User: How does this nanobody sit on its target, the ascorbate-specific PTS system EIIA component from Vibrio?

Nanobody: QVQLVESGGGSVQAGGSLRLSCAASGKSFSKGNMGWFRQAPGKEREGVAALHTSIGRTYYADSVKGRFTVSLDNAKNTVYLQMNSLKPEDTALYYCAAVFIPAGYTLSDVAAYYWGQGTQVTVSA

Target: MNNESQVASLFGKRIKYSDVKLSWDDALEQSIAMLQHDGIVNQHYIEAIRSVTDEIGPYYILTDDLAMPHARPDEGVIAGQGGLSLLICHSPVRFDQEHSAVRAFIGLAAGDSEQHVLTISNLMNWLDSDDAMEKLLSVQNQSELERLVESA

This is the structural model for those sequences.
């Protein structure tokens, strides 16, 4: 059986490599736009992320090089939908001087709190396996990124 | 691979204090969000405290608010739980965990994806 991993199927085709230097907001927008394009979230989702960020800061920076933009399921996730997006930036992106630079933006949408927790657990286990994060940050173009995720 | 090692548990009389430590190591993990959980005999594991490291926010269960304080030593990659005014009801196995803290959610929505082995805290009357 030639199956994609459970995590790979959550990304679908929402996988992008950027060789253009991005601002923080551009990276956030590109990450969420992939979810919106596929009908997983509506236009309110990114506005919710921006609103919470304005209130409490960049809560979705998880570790060095990794951010997982997300909002609450009831703030723009379309009923019955869920999924991930992946944006890998050649050039590191900074929210400001006080926070780690980020090269990987993984947009997250889940239909409810339970699905949200489960999706994150699966994703983090994958990222920690077989040096997946190091491999993601080593890709040089869109084709390499797609092959890495599909072989995962 | 991430490894979390708790220490600092033990026995103490009611009203006393203990400080738990959780050392995190691993190539793919640094400065992530951290949480403390506990499980008393015959009960389900419950969240006690969490630290959102990127924004410096802390979260506490109502039963420990004002008595427990979570903090981080970035240089040592170690998170602490200072437990003051301990009560017999605080008796439990305490775990640290690497967590994801969803935007605007309560402690019960915190997703743990790496767990320590636990350290026992026993509070005698």
């Amino acid at each position: 059986m030639n199956n994609e991993s459970q995590v790979a199927s959550l990304f679908g085709k929402r996988i992008k490599y950027s060789d253009v230097k991005l601002s923080w907001d551009d990276a956030l927008e590109q990450s969420i736009a992939m979810l919106q394009h596929d009908g997983i979230v509506n236009q309110h989702y990114i506005e919710a992320i921006r609103s919470v960020t304005d209130e409490i800061g960049p809560y979705y920076i998880l570790t060095d090089d990794l951010a997982m933009p997300h909002a609450r399921p009831d703030e723009g996730v379309i009923a019955g939908q869920g999924g991930l997006s992946l944006l890998i930036c050649h050039s590191p992106v900074r929210f400001d001087q006080e926070h780690s630079a980020v090269r990987a933006f993984i947009g997250l949408a889940a239909g409810d709190s339970e699905q949200h927790v489960l999706t994150i657990s699966n994703l983090m286990n994958w990222l920690d396996s077989d040096d997946a994060m190091e491999k993601l940050l080593s890709v040089q173009n869109q084709s390499e990124l797609e092959r890495l995720v599909e072989s995962a | 691979q991430v490894q979390l090692v708790e220490s600092g548990g033990g026995s103490v009389q009611a009203g006393g204090s203990l400080r738990l430590s959780c050392a995190a190591s691993g190539k793919s993990f640094s400065k992530g969000n951290m949480g403390w959980f506990r499980q008393a005999p015959g009960k389900e594991r419950e969240g006690v405290a969490a630290l959102h490291t990127s924004i410096g926010r802390t979260y506490y269960a109502d039963s420990v608010k004002g008595r427990f304080t979570v903090s981080l030593d970035n240089a040592k990659n170690t998170v602490y739980l200072q437990m003051n005014s301990l009560k017999p009801e605080d008796t439990a196995l305490y775990y640290c965990a690497a967590v994801f803290i969803p935007a605007g959610y309560t402690l019960s929505d915190v997703a743990a994806y790496y767990w320590g082995q636990g350290t026992q805290v026993t509070v005698s009357a």

Advisor: Numbering each chain sequentially, CDR3's Phe100 lies against target Leu62, Met68, His70, Leu108, His116 and Ile120. CDR2 covers the target loop around Pro58, and CDR1's Lys27 pairs with target Glu134. All structures and binding changes here are computed, not measured in a lab.

User: What about glycine in place of Ser28 and glutamate in place of Gly104?

Advisor: The originals graze target Asp128 and Arg72, respectively. The pair is predicted to be harmless, so the template, the best design so far, stays. Gly28's backbone bonds to target Thr63, while Glu104 meets Val52 near Glu55, whose like charge may offset any gain.

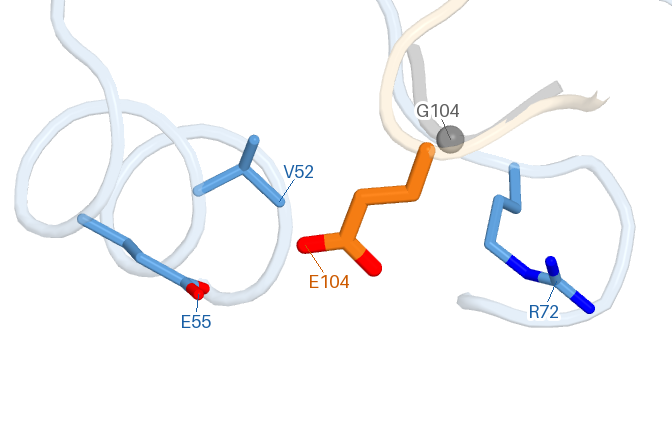
Glutamate in place of Gly104 near target Val52, Glu55 and Arg72, with the old residue gray, the new orange and the target blue. These views use one predicted model apiece and draw its polar contacts as dashes; a bond that most other predictions lack is treated as absent in the text.

User: Isoleucine in place of His52, tryptophan of Phe100, leucine of Ala103 and threonine of Ala111?

Advisor: His52 and Ala103 touch target Tyr59, Phe100 its largely nonpolar patch, and Ala111 Val117. These replacements are predicted to be tolerated, without gain. Leu103 reaches target Arg72, but Trp100 loses Leu62 and Met68, perhaps an even trade.

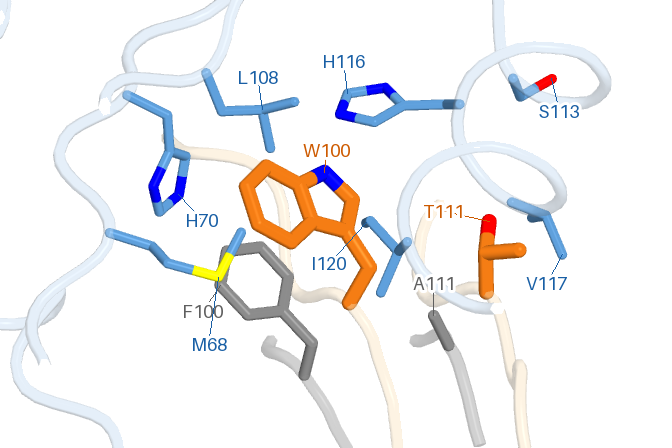
Tryptophan in place of Phe100 and threonine of Ala111, near target His70 and Val117.

User: Tryptophan in place of Phe100, with valine in place of Pro102?

Advisor: Pro102 skims target His70, part of Phe100's patch. Predicted binding is about unchanged. Trp100 hydrogen-bonds to target His116 and Val102 meets Arg72, so a larger ring apparently fits.

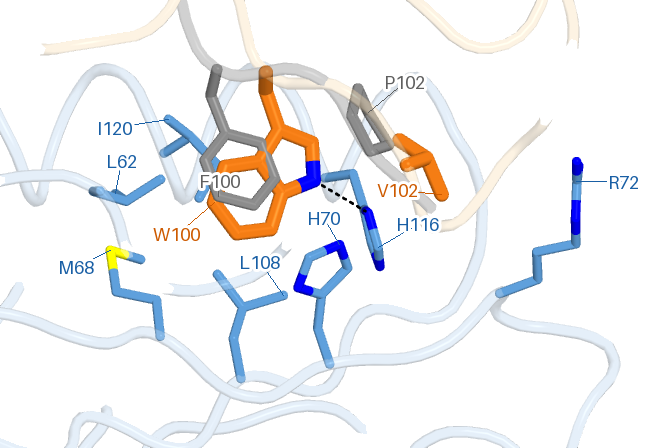
Tryptophan in place of Phe100 and valine of Pro102, near target Arg72 and His116.

User: Serine in place of Phe100 and lysine of Tyr113?

Advisor: Phe100 covers its patch, and Tyr113 target Met124. This round is predicted to diminish binding sharply. No reliable pose emerges; losing two aromatic contacts may be why.

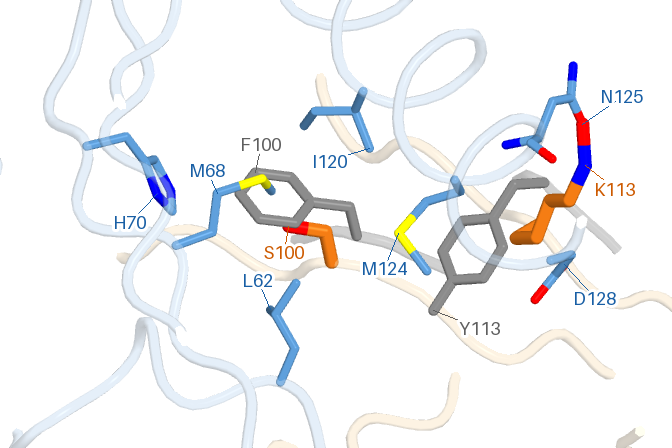
Serine in place of Phe100 and lysine of Tyr113, with target Met68 and Met124.

User: Threonine in place of Ser28, phenylalanine of Pro102, glycine of Ala103 and valine of Ala111?

Advisor: Ser28 and Pro102 make only glancing contact; the alanines touch target Val52, Tyr59, His70 and Val117. The set is predicted to boost binding and becomes the template. Phe102 spreads over target His70 through Pro73 and His116, and Thr28 engages Met124 and Asp128. The added packing probably helps, though no replacement is isolated.

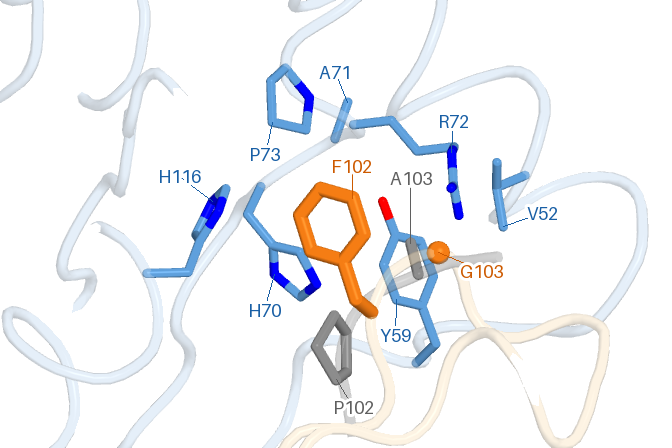
Phenylalanine in place of Pro102 and glycine of Ala103, near target His70 and Pro73.

User: Isoleucine in place of Phe100 and arginine of Tyr105?

Advisor: Phe100 holds its patch, and Tyr105 hydrogen-bonds to target Glu55. The pair is predicted to be tolerated but is not kept. Arg105 forms a salt bridge with Glu55, possibly balancing Ile100's smaller footprint.

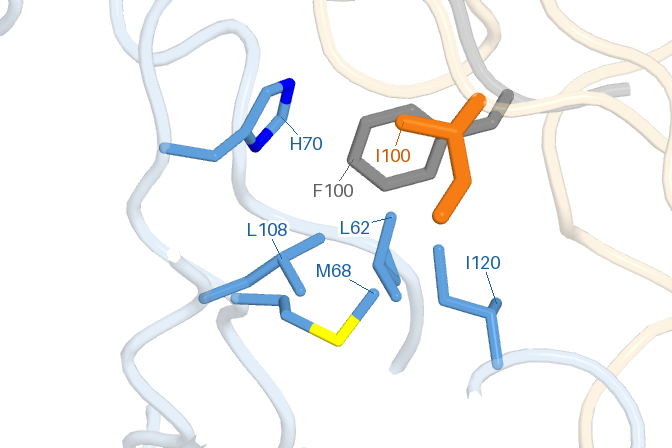
Isoleucine in place of Phe100, near target Met68, His70 and Ile120.

User: Tyrosine in place of Lys27, proline of Ile55, lysine of Arg57 and phenylalanine of Tyr113?

Advisor: Lys27 now pairs with target Asp131, Ile55 and Arg57 touch Ile56, and Tyr113 meets Ile120 and Met124. The result is a far poorer predicted binder. Without a dependable pose, a lost charge pair or distorted CDR2 remains conjecture.

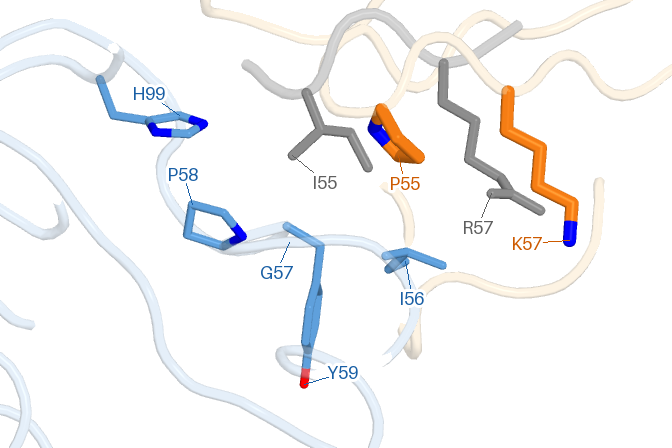
Proline in place of Ile55 and lysine of Arg57, with target Ile56 through Tyr59.

User: Proline in place of Gly32, isoleucine of His52 and phenylalanine of Tyr114?

Advisor: Gly32 brushes target Leu62, His52 bonds to target Tyr59's backbone, and Tyr114 to Asn125. This combination is predicted to be advantageous and is carried forward. Phe114 rests on target Ser121, Met124 and Asn125, while the other two make little contact. Better packing or a stiffer CDR1 could be responsible.

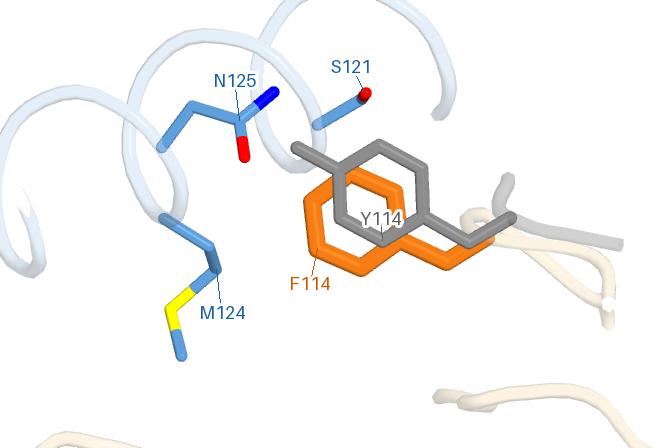
Phenylalanine in place of Tyr114, near target Ser121, Met124 and Asn125.

User: Arginine in place of both Thr53 and Tyr105?

Advisor: Thr53 has no lasting contact; Tyr105 touches target Glu55 and Ile56. This is a far better predicted binder, and the new template. Arg105 bridges to Glu55, while Arg53 finds no steady partner. Charge pairing plausibly helps, but Arg105 brings no net gain alongside Ile100, so the credit is uncertain.

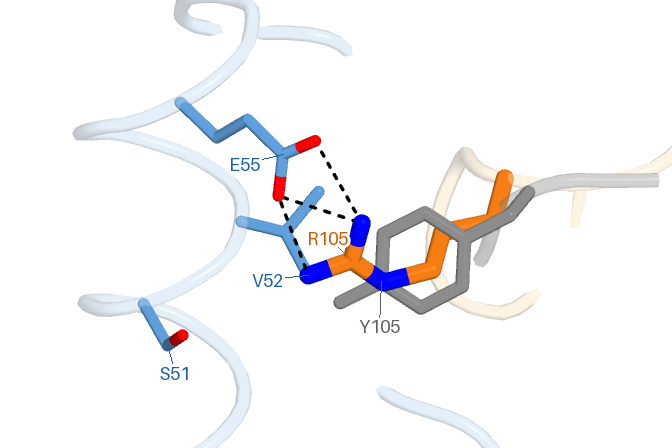
Arginine in place of Tyr105 near target Glu55, with the old binder overlaid on the new pose.

User: Serine in place of Ile52, isoleucine of Phe100 and tyrosine of Phe114?

Advisor: Ile52 now touches target Tyr59, and both phenylalanines reach Met124. The round is predicted to be very damaging. Ser52 loses contact, Ile100 misses target His70 and Leu108, and Tyr114 only bonds to Asn125, suggesting too much nonpolar packing is gone.

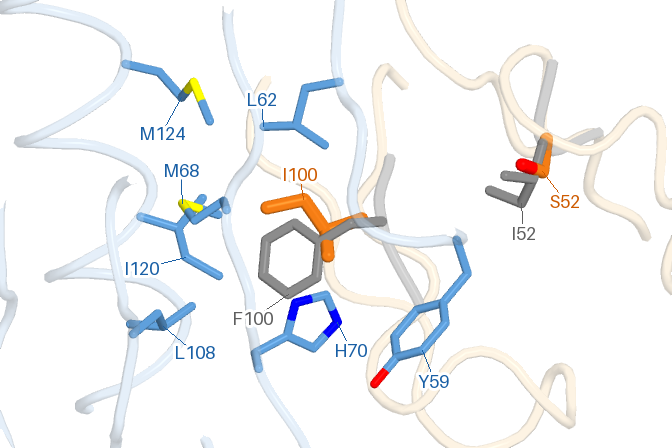
Isoleucine in place of Phe100 and serine of Ile52, near target Tyr59 and Met68.

User: Glycine in place of Ser30, glutamate of Pro32, tryptophan of Phe100 and methionine of Tyr113?

Advisor: The first two graze target Thr63, and both aromatics touch Met124. These are predicted to diminish binding greatly. Trp100 still fills the patch and Met113 shifts to target Ile120. Glu32 puts a charge against nonpolar target Leu62, one possible cost.

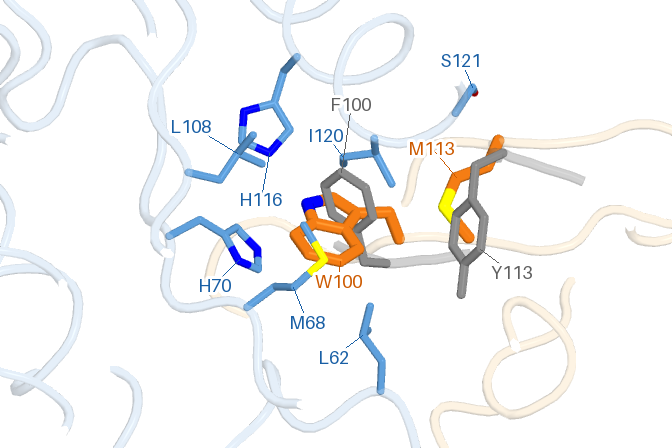
Tryptophan in place of Phe100 and methionine of Tyr113, near target His70 and Ile120.

User: Tryptophan in place of Lys27 and leucine of Pro32?

Advisor: Lys27 bridges target Asp131 and Glu134; Pro32 skims Leu62. The pair is predicted to be very harmful. Trp27 lies on target Met124 and Asp128, and Leu32 adds little. The missing salt bridges or lost proline rigidity may matter.

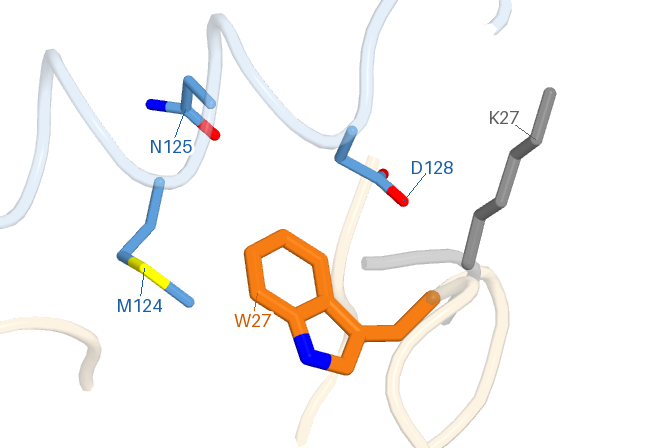
Tryptophan in place of Lys27 near target Met124 and Asp128, with the old binder overlaid on the new pose.

User: Asparagine in place of both Phe29 and Ser54, and glutamate in place of Arg105?

Advisor: Phe29's target partners include Leu66, Met124 and Leu127; Ser54 bonds to Pro58, and Arg105 to Glu55. This is a poorer predicted binder. Asn54 stays engaged, but Asn29 keeps only target Met124 and Glu105 has no partner, so lost packing and charge pairing are likely causes.

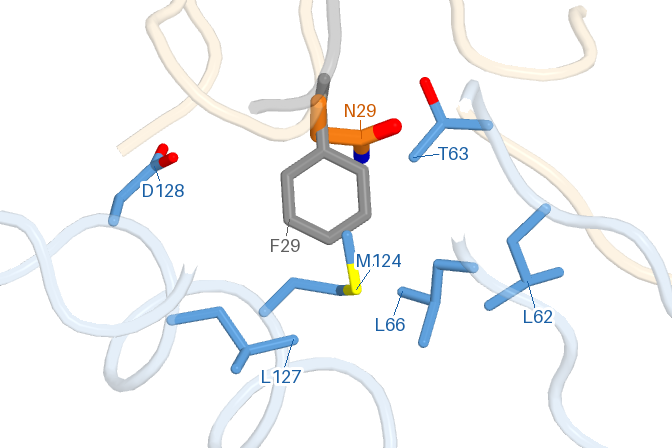
Asparagine in place of Phe29, near target Leu66, Met124 and Leu127.

User: Glutamine in place of both Thr28 and Asp109, and arginine in place of Tyr113?

Advisor: Thr28 touches target Thr63, Leu127 and Met133, Asp109 pairs with Arg72, and Tyr113 meets Met124. The set is predicted to be severely damaging. Arg113 retains Met124, but both glutamines sit loosely, probably weakening two anchors.

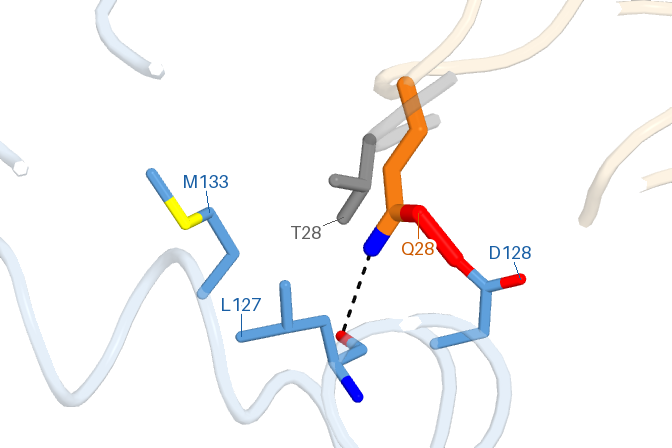
Glutamine in place of Thr28, near target Leu127, Asp128 and Met133.

User: Isoleucine in place of Arg57, leucine of Gly104 and tyrosine of Phe114?

Advisor: Arg57 leans on target Ile56, Gly104 grazes it, and Phe114 covers Met124 and Asp128. A much poorer predicted binder results. Ile57 keeps its contact and Leu104 gains target Val52, Ile56 and Tyr59, yet Tyr114 disengages and Lys27 loses Glu134, which may outweigh that.

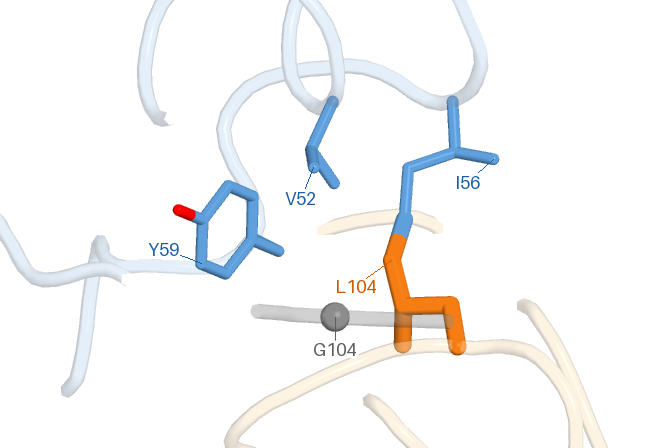
Leucine in place of Gly104, near target Val52, Ile56 and Tyr59.

User: Valine in place of Lys27, isoleucine of Lys31, phenylalanine of the binder's Tyr59 and leucine of Phe100?

Advisor: Lys27 holds its salt bridges and Phe100 its patch; the others scarcely reach the target. This round is predicted to be strongly harmful. Val27 meets target Asp128 instead, and Leu100 misses Leu108 and Met124. Either loss could contribute.

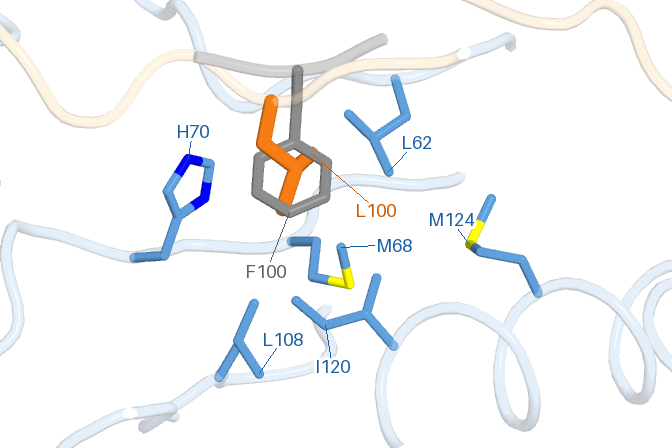
Leucine in place of Phe100, near target Met68, Leu108 and Met124.

User: Isoleucine in place of Phe29, threonine of Phe102 and phenylalanine of Gly103?

Advisor: Phe29 nestles by target Leu66 and Leu127, Phe102 spans His70, Pro73 and Leu108, and Gly103 skims Ala71. Together the replacements are predicted to diminish binding steeply. Ile29 and Thr102 cover less, and Phe103's contact with target Ala71 and Arg72 apparently cannot compensate.

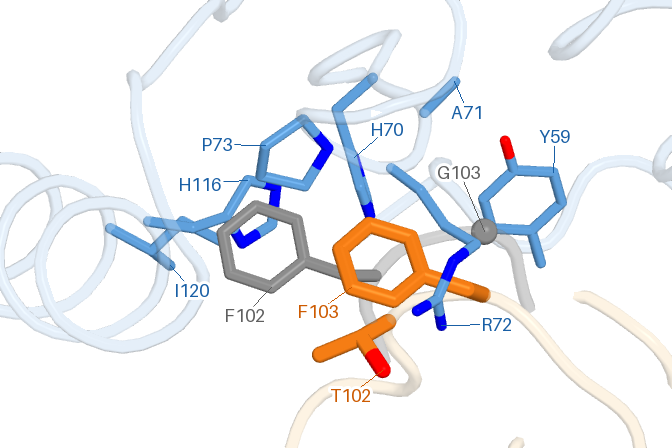
Phenylalanine in place of Gly103 and threonine of Phe102, near target His70 through Pro73.

User: Which design comes out best?

Advisor: The ninth round's template, a far better predicted binder than the start. It carries Thr28, Pro32, Ile52, Arg53, Phe102, Gly103, Arg105, Val111 and Phe114: QVQLVESGGGSVQAGGSLRLSCAASGKTFSKPNMGWFRQAPGKEREGVAALIRSIGRTYYADSVKGRFTVSLDNAKNTVYLQMNSLKPEDTALYYCAAVFIFGGRTLSDVVAYFWGQGTQVTVSA

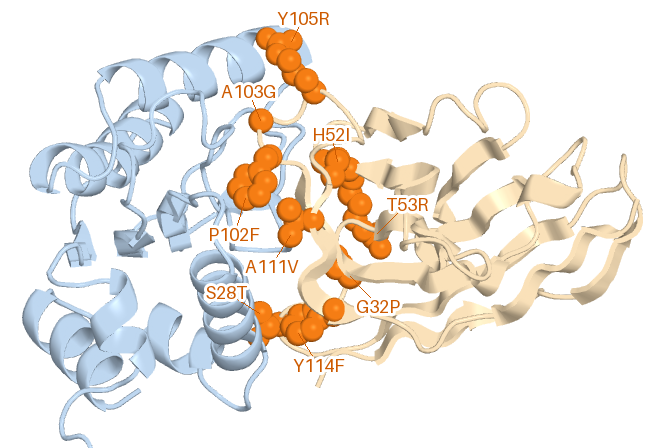
The final complex, with the target pale blue, the binder pale orange and changed side chains as orange spheres.

User: What does this target want from a binder?

Advisor: The predictions favor aromatics at binder positions 100 and 102 around target His70 and Leu108, and at 29, 113 and 114 around Met124. They favor complementary charges too: binder Lys27 with Asp131 and Glu134, Arg105 with Glu55, and Asp109 with Arg72. Compact Thr28 suits target Leu127, and nonpolar Ile52 and Ile55 suit target Tyr59.

Because replacements come in groups, single-position preferences are inferences, and position 100 sometimes tolerates tryptophan or isoleucine. Overall, the predictions argue against trading these rings for small polar side chains, breaking the salt bridges or restoring tyrosine at 114.